The target is the FAS1-like dehydratase domain-containing protein from Chloroflexota bacterium.

Target sequence: MTAEPDFHDLARGDEFLLPSFSFDASSIRAYLDATGEPVERWDGVVPPIAAGALALGALMERVPLPGGALHAGQEFEFLRAIAPGESLETLVRVAQRSERRGTLLLALEVELRSSSDGETVLRGRSTVAAPAGEAAS

Starting nanobody (VHH), numbered sequentially rather than by an antibody scheme: DVQLVESGGGLVQPGGSLRLSCAASESVSSLGALAWYRQGPGEQRELVAVIKRSGSTEYADSVKGRFTISRDNAKNMVYLLMSNLRPEDTAVYYCNRLGILPWGQGTQVTVSS

In silico complex, binder last:
Amino acid sequence: MTAEPDFHDLARGDEFLLPSFSFDASSIRAYLDATGEPVERWDGVVPPIAAGALALGALMERVPLPGGALHAGQEFEFLRAIAPGESLETLVRVAQRSERRGTLLLALEVELRSSSDGETVLRGRSTVAAPAGEAAS
Amino acid sequence: DVQLVESGGGLVQPGGSLRLSCAASESVSSLGALAWYRQGPGEQRELVAVIKRSGSTEYADSVKGRFTISRDNAKNMVYLLMSNLRPEDTAVYYCNRLGILPWGQGTQVTVSS
């Protein structure tokens, strides 16, 4: 039995953890093949955008977006290189919530941390716009 | 800043009943879905019962027919009525918004003769 919170029920200050993940050499290669990036450019390191994209994918799986939602903005701050195979965990926080003219705007901050030492390797901010919810009924 | 505080745990004999309470610092009608979880000794925390914003409920197979989750919006309370308790129901019980941090202290339920 599992259940996930509704996107419209998230409040400013809410925090949650996503499952840990790692990005080994074969996963880096698969990502580069799927995106068309040259393998030689990224050999030996995790591309920071790839780590960010996996974290966002996990976030969307954890909190499914409602119909009509738009990913309105994305920013990343890269703090250090990520080694292949390094285990990462993601803390998500609802930094802002506003509702205007039938639109809900959430700003979600993500922080990827190495599981081995707790150091932050990447910070991100995702802005999601969705139709304002009367969905809870 | 939403706080959920569990209470009502205790020692009870097999076949007994117990009602757990969850007091919310804000209106439970505005919080969306609320749930009870439990964690037995050496086990991972598991979802036991959910009450959705709509009022519909869902239960883990292990507690169906014995446990009832309910909500009192006027008192900002969520309850778990546990009947026909078994030793395997022994756990710390937590009230939570489907994994939103932080977890409360929980309330211990011990089913033993």
């Amino acid at each position: 039995m599992t259940a996930e919170p509704d996107f419209h029920d998230l409040a400013r200050g809410d925090e949650f953890l996503l499952p840990s993940f790692s990005f080994d050499a074969s996963s880096i290669r698969a990502y580069l093949d799927a995106t068309g990036e040259p393998v030689e450019r990224w050999d030996g390191v995790v591309p920071p955008i790839a780590a960010g994209a996996l974290a966002l994918g996990a976030l969307m799986e954890r909190v499914p977006l409602p119909g009509g939602a738009l990913h309105a903005g994305q920013e990343f701050e890269f703090l250090r290189a990520i080694a292949p195979g390094e285990s990462l965990e993601t803390l998500v926080r609802v930094a802002q919530r506003s509702e205007r003219r039938g639109t809900l705007l959430l700003a979600l901050e993500v922080e990827l941390r190495s599981s081995s030492d707790g150091e932050t390797v990447l910070r991100g901010r995702s802005t999601v716009a969705a139709p304002a919810g009367e969905a809870a009924s | 800043d939403v706080q959920l505080v569990e209470s009502g745990g205790g020692l009870v004999q097999p076949g007994g009943s117990l009602r757990l309470s969850c007091a919310a610092s804000e209106s439970v009608s505005s919080l969306g879905a609320l749930a009870w979880y439990r964690q037995g000794p050496g086990e991972q925390r598991e979802l036991v019962a959910v009450i959705k914003r709509s009022g519909s409920t869902e239960y883990a197979d292990s507690v169906k027919g014995r446990f009832t989750i309910s909500r009192d919006n006027a008192k900002n309370m969520v309850y778990l009525l546990m009947s026909n308790l078994r030793p395997e129901d022994t756990a710390v019980y937590y009230c939570n918004r489907l994994g939103i941090l932080p977890w409360g202290q929980g309330t211990q339920v011990t089913v033993s003769s």

All structures and outcomes described here are model predictions, and none comes from an experiment.

## Round 1: L31N

When it comes to L31N, predicted binding to the target stays about where it was. Neither leucine nor asparagine at this CDR1 position makes a lasting contact with the target. Nearby, the backbone of binder A33 gains a hydrogen bond to target D9, without evident benefit. The starting design remains the parent.

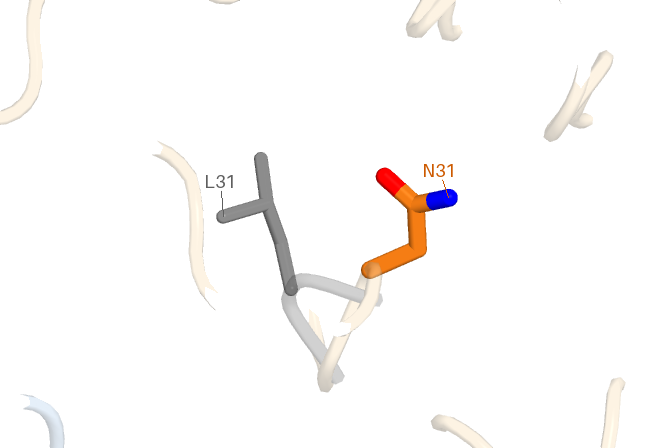
L31N, with the old side chain in gray and the new in orange; target residues, blue in close-ups, are too distant to be drawn here. Throughout, dashed lines are the polar contacts of just the one model drawn; the discussion ignores those that don't recur across predictions.

## Round 2: L101V

Grafting L101V onto the parent greatly loosens its predicted grip. Binder L101, in CDR3, rests against target E15 and F16 and shares a main-chain hydrogen bond with E15. The valine variant cannot be placed reliably on the target and is dropped. Valine is shorter and branches closer to the backbone, so it may fail to provide the packing that supports this bond.

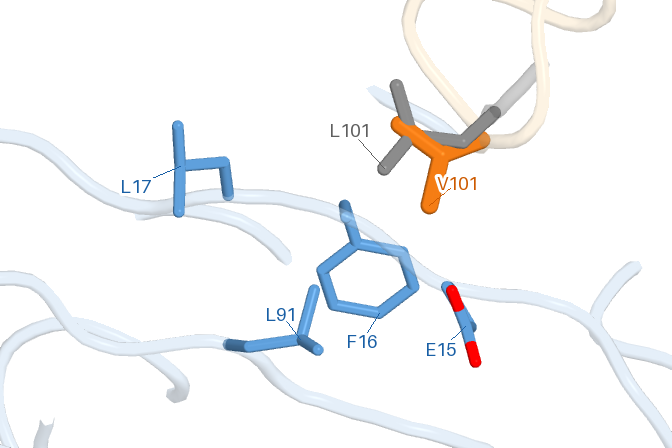
L101V with target E15, F16, L17 and L91.

## Round 3: G32R

The G32R variant's modelled grip is about as tight as before. In CDR1, G32 only grazes target D9. Arginine packs against D9, but it also brings a positive charge close to the target's own R97, and binder R53 loses its salt bridge to D9. The gain and the costs may roughly cancel, and the parent keeps its glycine.

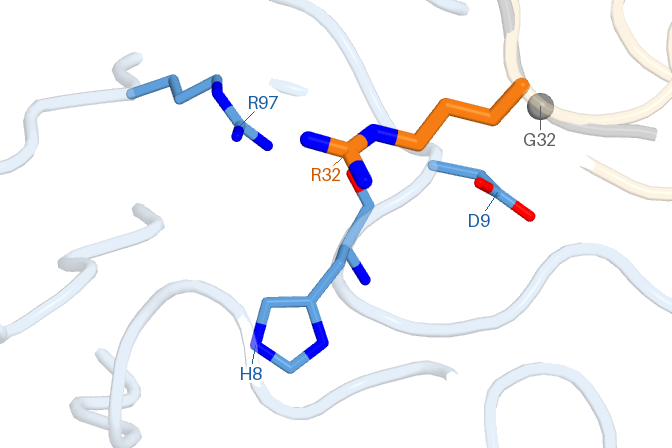
G32R with target H8, D9 and R97.

## Round 4: I100T

With I100T, predicted binding gets much worse. Binder I100, in CDR3, lies against target D14 and F16, whereas the threonine variant has no well-defined binding mode. A short polar side chain probably gives up that packing without reaching far enough to make a compensating interaction. The mutation is discarded.

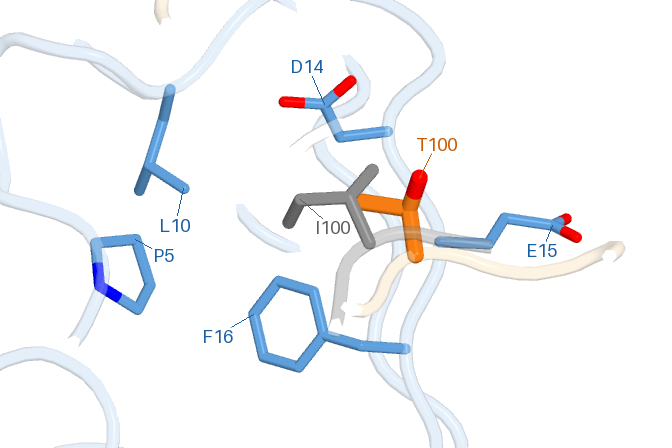
I100T with target P5, L10, D14, E15 and F16.

## Round 5: V50Y

Introducing V50Y into the parent improves its computed grip. Valine at this CDR2 position contacts only target M1, while tyrosine reaches both M1 and A3. The broad aromatic ring plausibly helps by covering more of the target's N-terminal loop. The V50Y variant becomes the parent.

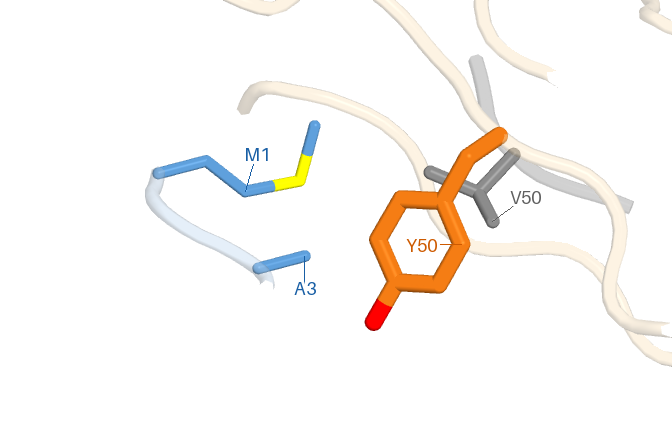
V50Y with target M1 and A3.

## Round 6: L98F

The L98F variant's predicted grip is far looser than before. At this CDR3 position, both leucine and phenylalanine lie along target A3, E4 and P5 and make a backbone hydrogen bond to target R62. The contacts therefore do not explain the loss, although a rigid ring might fit this stretch less comfortably. The parent is unchanged.

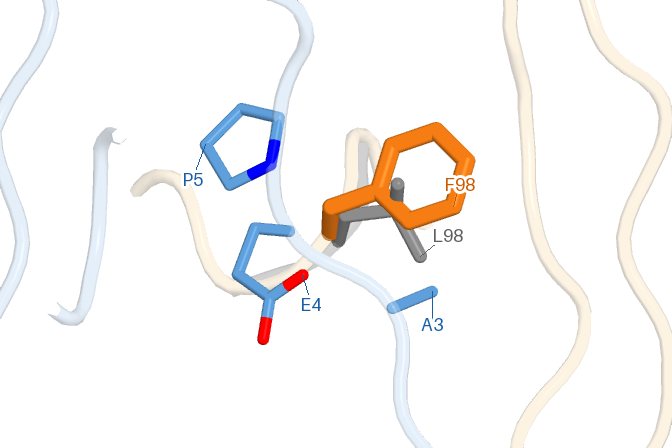
L98F with target A3, E4 and P5.

## Round 7: Y50S

In the case of Y50S, modelled binding gets worse. The parent's tyrosine covers target M1 and A3, but serine only brushes M1. Together with the earlier gain over valine, this suggests that binder position 50 benefits from a large packing surface. Y50 is retained.

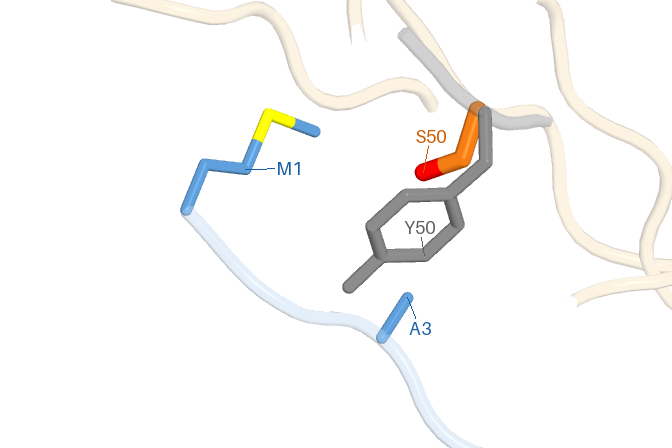
Y50S with target M1 and A3.

## Round 8: R97I

Placing R97I on the parent sharply weakens its predicted hold. Binder R97, in CDR3, forms a salt bridge with target D14 and a hydrogen bond to the backbone of target D9. An isoleucine side chain can make neither, which probably explains why the variant finds no dependable position on the target. It is not carried forward.

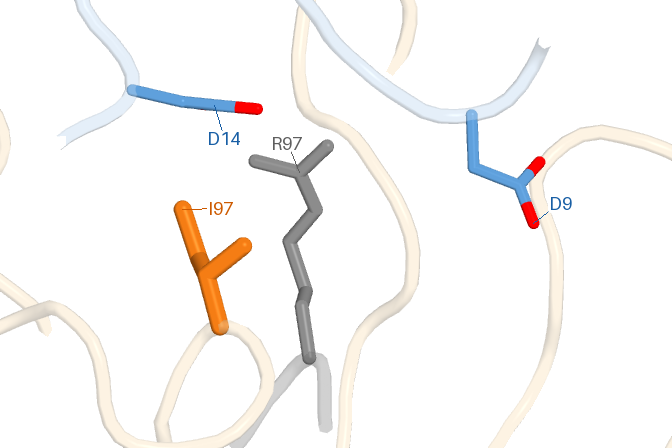
R97I in the binder, with target D9 and D14.

## Round 9: R97H

The R97H variant's computed grip is much looser than the parent's. No reliable complex emerges once the arginine's links to target D9 and D14 are removed. Histidine can form hydrogen bonds, but it is shorter and mostly uncharged at neutral pH, so polarity alone appears insufficient. The binder keeps R97.

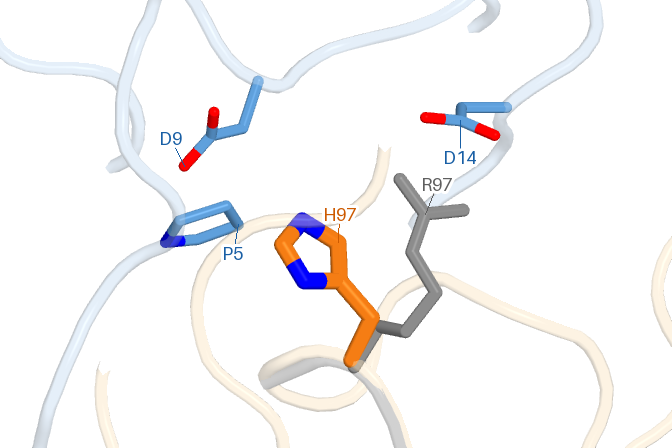
The R97H variant laid onto the parent's pose, with target P5, D9 and D14.

## Round 10: G32L

When it comes to G32L, predicted binding gets far worse. Where glycine made glancing contact with target D9, leucine settles against target Y31, A34 and T35, and the binder shifts. The salt bridge from binder R53 to target D9 disappears, as does the packing of binder L47 on target T2 and of binder L98 on target A3. The new contacts seem a poor exchange for these, and G32 stays.

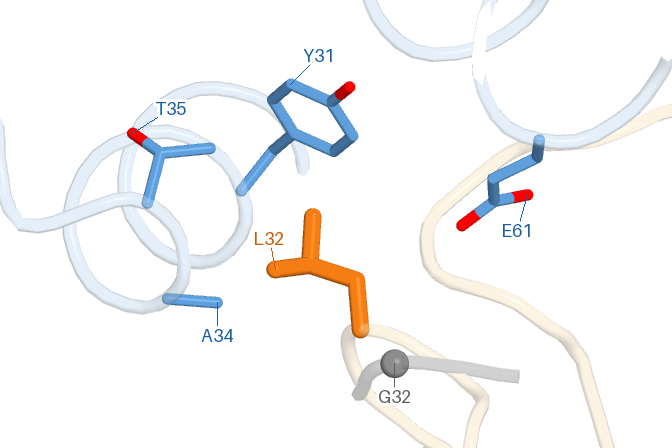
G32L, with the old binder laid onto the new pose beside target Y31, A34, T35 and E61.

## Round 11: I100L

Grafting I100L onto the parent loosens its modelled grip. Leucine preserves the isoleucine's contacts with target D14 and F16 and adds target P5 and L10, so the contacts offer no clear reason for the decline. Touching more residues does not necessarily mean fitting them better. The mutation is not kept.

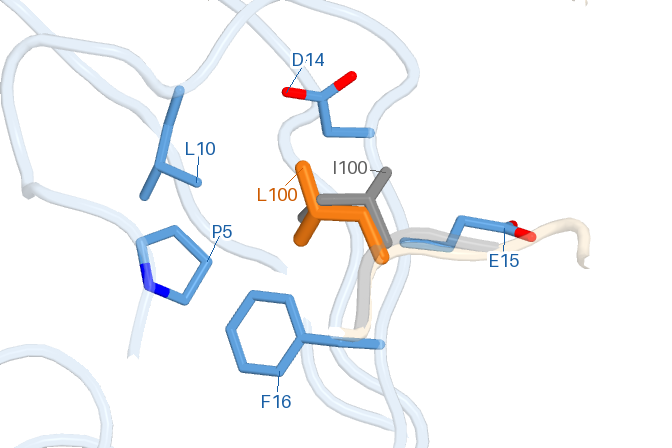
I100L with target P5, L10, D14, E15 and F16.

## Round 12: R97N

The R97N variant's predicted hold is far weaker than before. Its placement on the target is uncertain, so no new contacts can be assigned. Asparagine is a hydrogen-bond donor, but it lacks the length and charge that presumably let arginine engage both target D14 and the backbone of target D9. The parent stands.

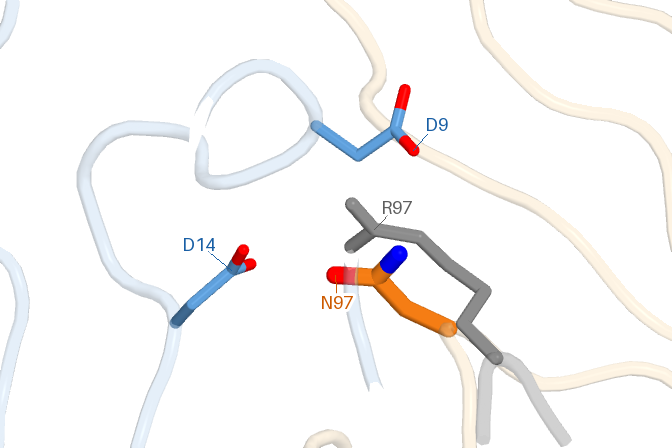
R97N in the binder, with target D9 and D14.

## Round 13: L98K

With L98K, computed binding gets better. Leucine packed along target A3, E4 and P5, with a backbone hydrogen bond to target R62. Lysine instead forms a salt bridge with target D6 and hydrogen bonds to the backbone of target T2 and E4. A flexible chain ending in a positive charge appears well suited to this acidic loop and its available carbonyl groups.

Elsewhere, the backbone of binder A33 gains a hydrogen bond to target D9, and binder Y37 gains one to the backbone of target A3. Binder L47, Y50 and I100 lose their packing against target T2, A3 and F16, respectively, but the polar gains seem to outweigh this. V50Y/L98K becomes the parent.

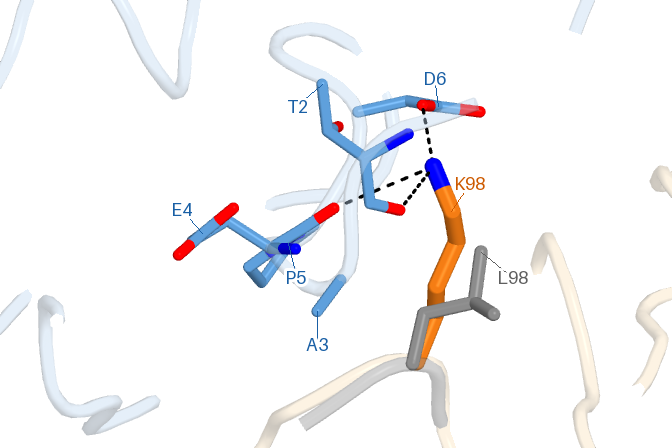
L98K with target T2, A3, E4, P5 and D6.

## Round 14: I100K

Adding I100K to the parent improves its predicted grip. In this parent, I100 sits against target P5 and D14. Lysine keeps both contacts and adds a salt bridge with D14 and a hydrogen bond to the backbone of target D9. Its hydrocarbon stem likely stands in for isoleucine while its charged tip supplies interactions that threonine and leucine did not. V50Y/L98K/I100K becomes the parent.

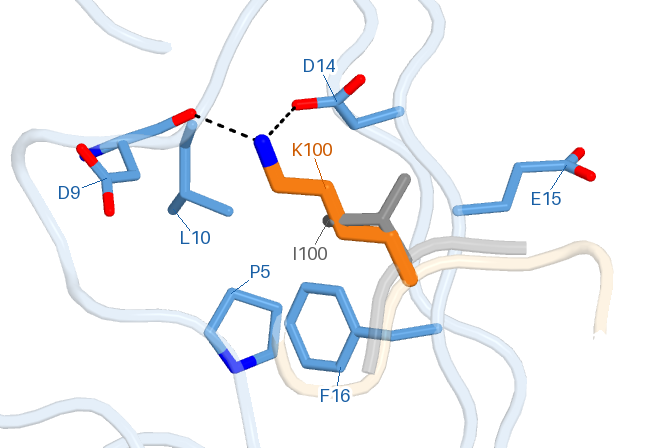
I100K with target P5, D9, L10, D14, E15 and F16.

## Round 15: Y59S

The Y59S variant's modelled grip is not appreciably tighter or looser than before. Tyrosine and serine at this CDR2 position both only skim target M1, so removing the ring apparently costs the interface little. The parent keeps Y59.

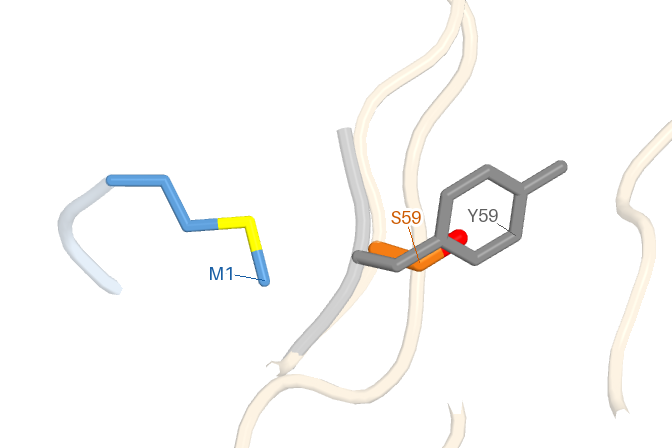
Y59S with target M1.

## Round 16: R97Y

In the case of R97Y, predicted binding gets much worse. The parent's R97 forms a salt bridge with target D14, and the tyrosine variant yields no trustworthy bound arrangement. Bulk and a hydroxyl group seem unable to replace the charge, even with binder K100 also paired to D14 in the parent. Arginine is retained.

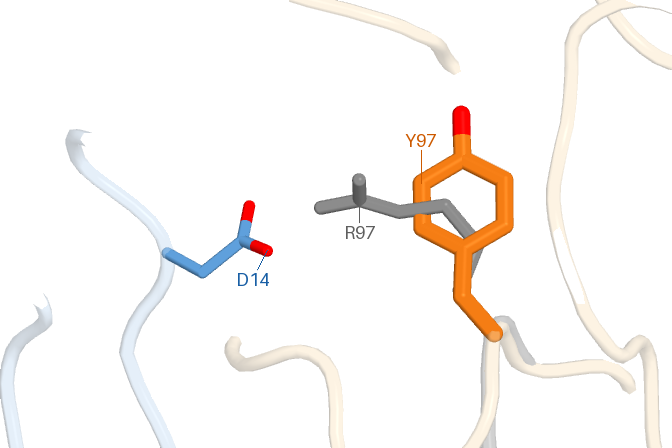
The R97Y variant laid onto the parent's pose, with target D14.

## Round 17: S56T

Introducing S56T leaves the parent's computed grip essentially unchanged. Neither serine nor threonine at this CDR2 position touches the target consistently, so the extra methyl group probably has little to act on. The mutation is not adopted.

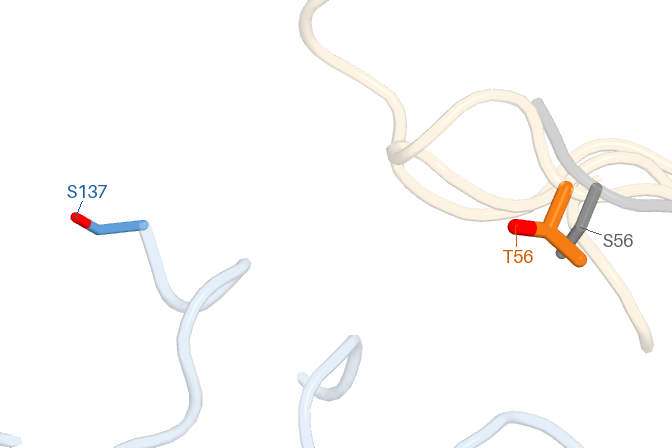
S56T with target S137.

## Round 18: Y50R

The Y50R variant's predicted grip is far looser than before. Y50 rests on target M1, whereas the arginine variant cannot be positioned with confidence. Methionine is nonpolar and likely pairs better with an aromatic face than with a charged group, despite the acidic residues further along the target's loop. The parent keeps Y50.

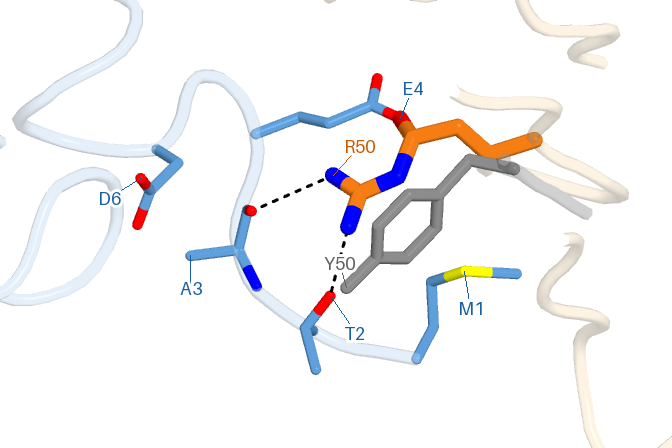
Y50R with target M1, T2, A3, E4 and D6.

## Final design

The best design is V50Y/L98K/I100K. It is predicted to bind far better than the starting nanobody, and its interface is modelled with confidence.

Final sequence: DVQLVESGGGLVQPGGSLRLSCAASESVSSLGALAWYRQGPGEQRELVAYIKRSGSTEYADSVKGRFTISRDNAKNMVYLLMSNLRPEDTAVYYCNRKGKLPWGQGTQVTVSS

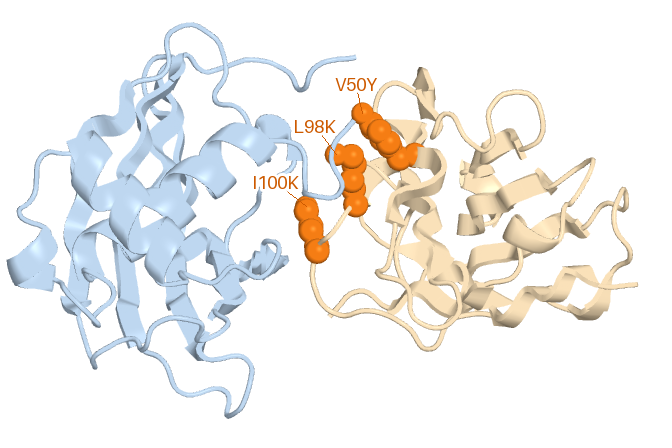
The whole final complex, with the target in pale blue, the binder in pale orange and the side chains changed by V50Y/L98K/I100K as orange spheres.

## What the target wants from a binder

The predictions favor long, positively charged side chains in CDR3, each paired with a target aspartate. Binder R97 and K100 form salt bridges with target D14, and binder K98 forms one with target D6. Both lysines also donate hydrogen bonds to the target's backbone. Outside CDR3, target D9 is held by a salt bridge from binder R53 and a backbone hydrogen bond from binder A33.

Around these charges, the predictions favor well-fitted packing. Leucine is preferred to valine at binder position 101, where it lies against target E15 and L17 and pairs its main chain with that of E15. Tyrosine is the best residue tried at binder position 50, against target M1. Binder framework residues Y37 and L47 also contact the target's N-terminus, and binder S54 bonds to the backbone of target S137, although none of these three is tested by mutation.

The predictions argue against replacing binder R97, since isoleucine, histidine, asparagine and tyrosine all fare very poorly there. They also disfavor phenylalanine at 98, threonine or leucine at 100, serine or arginine at 50, and leucine at 32. The mutations tried at the peripheral binder positions 31, 56 and 59 make little difference. Added positive charge is no general remedy: it improves predicted binding at 98 and 100, where it forms salt bridges, but brings no gain at 32 and a large loss at 50.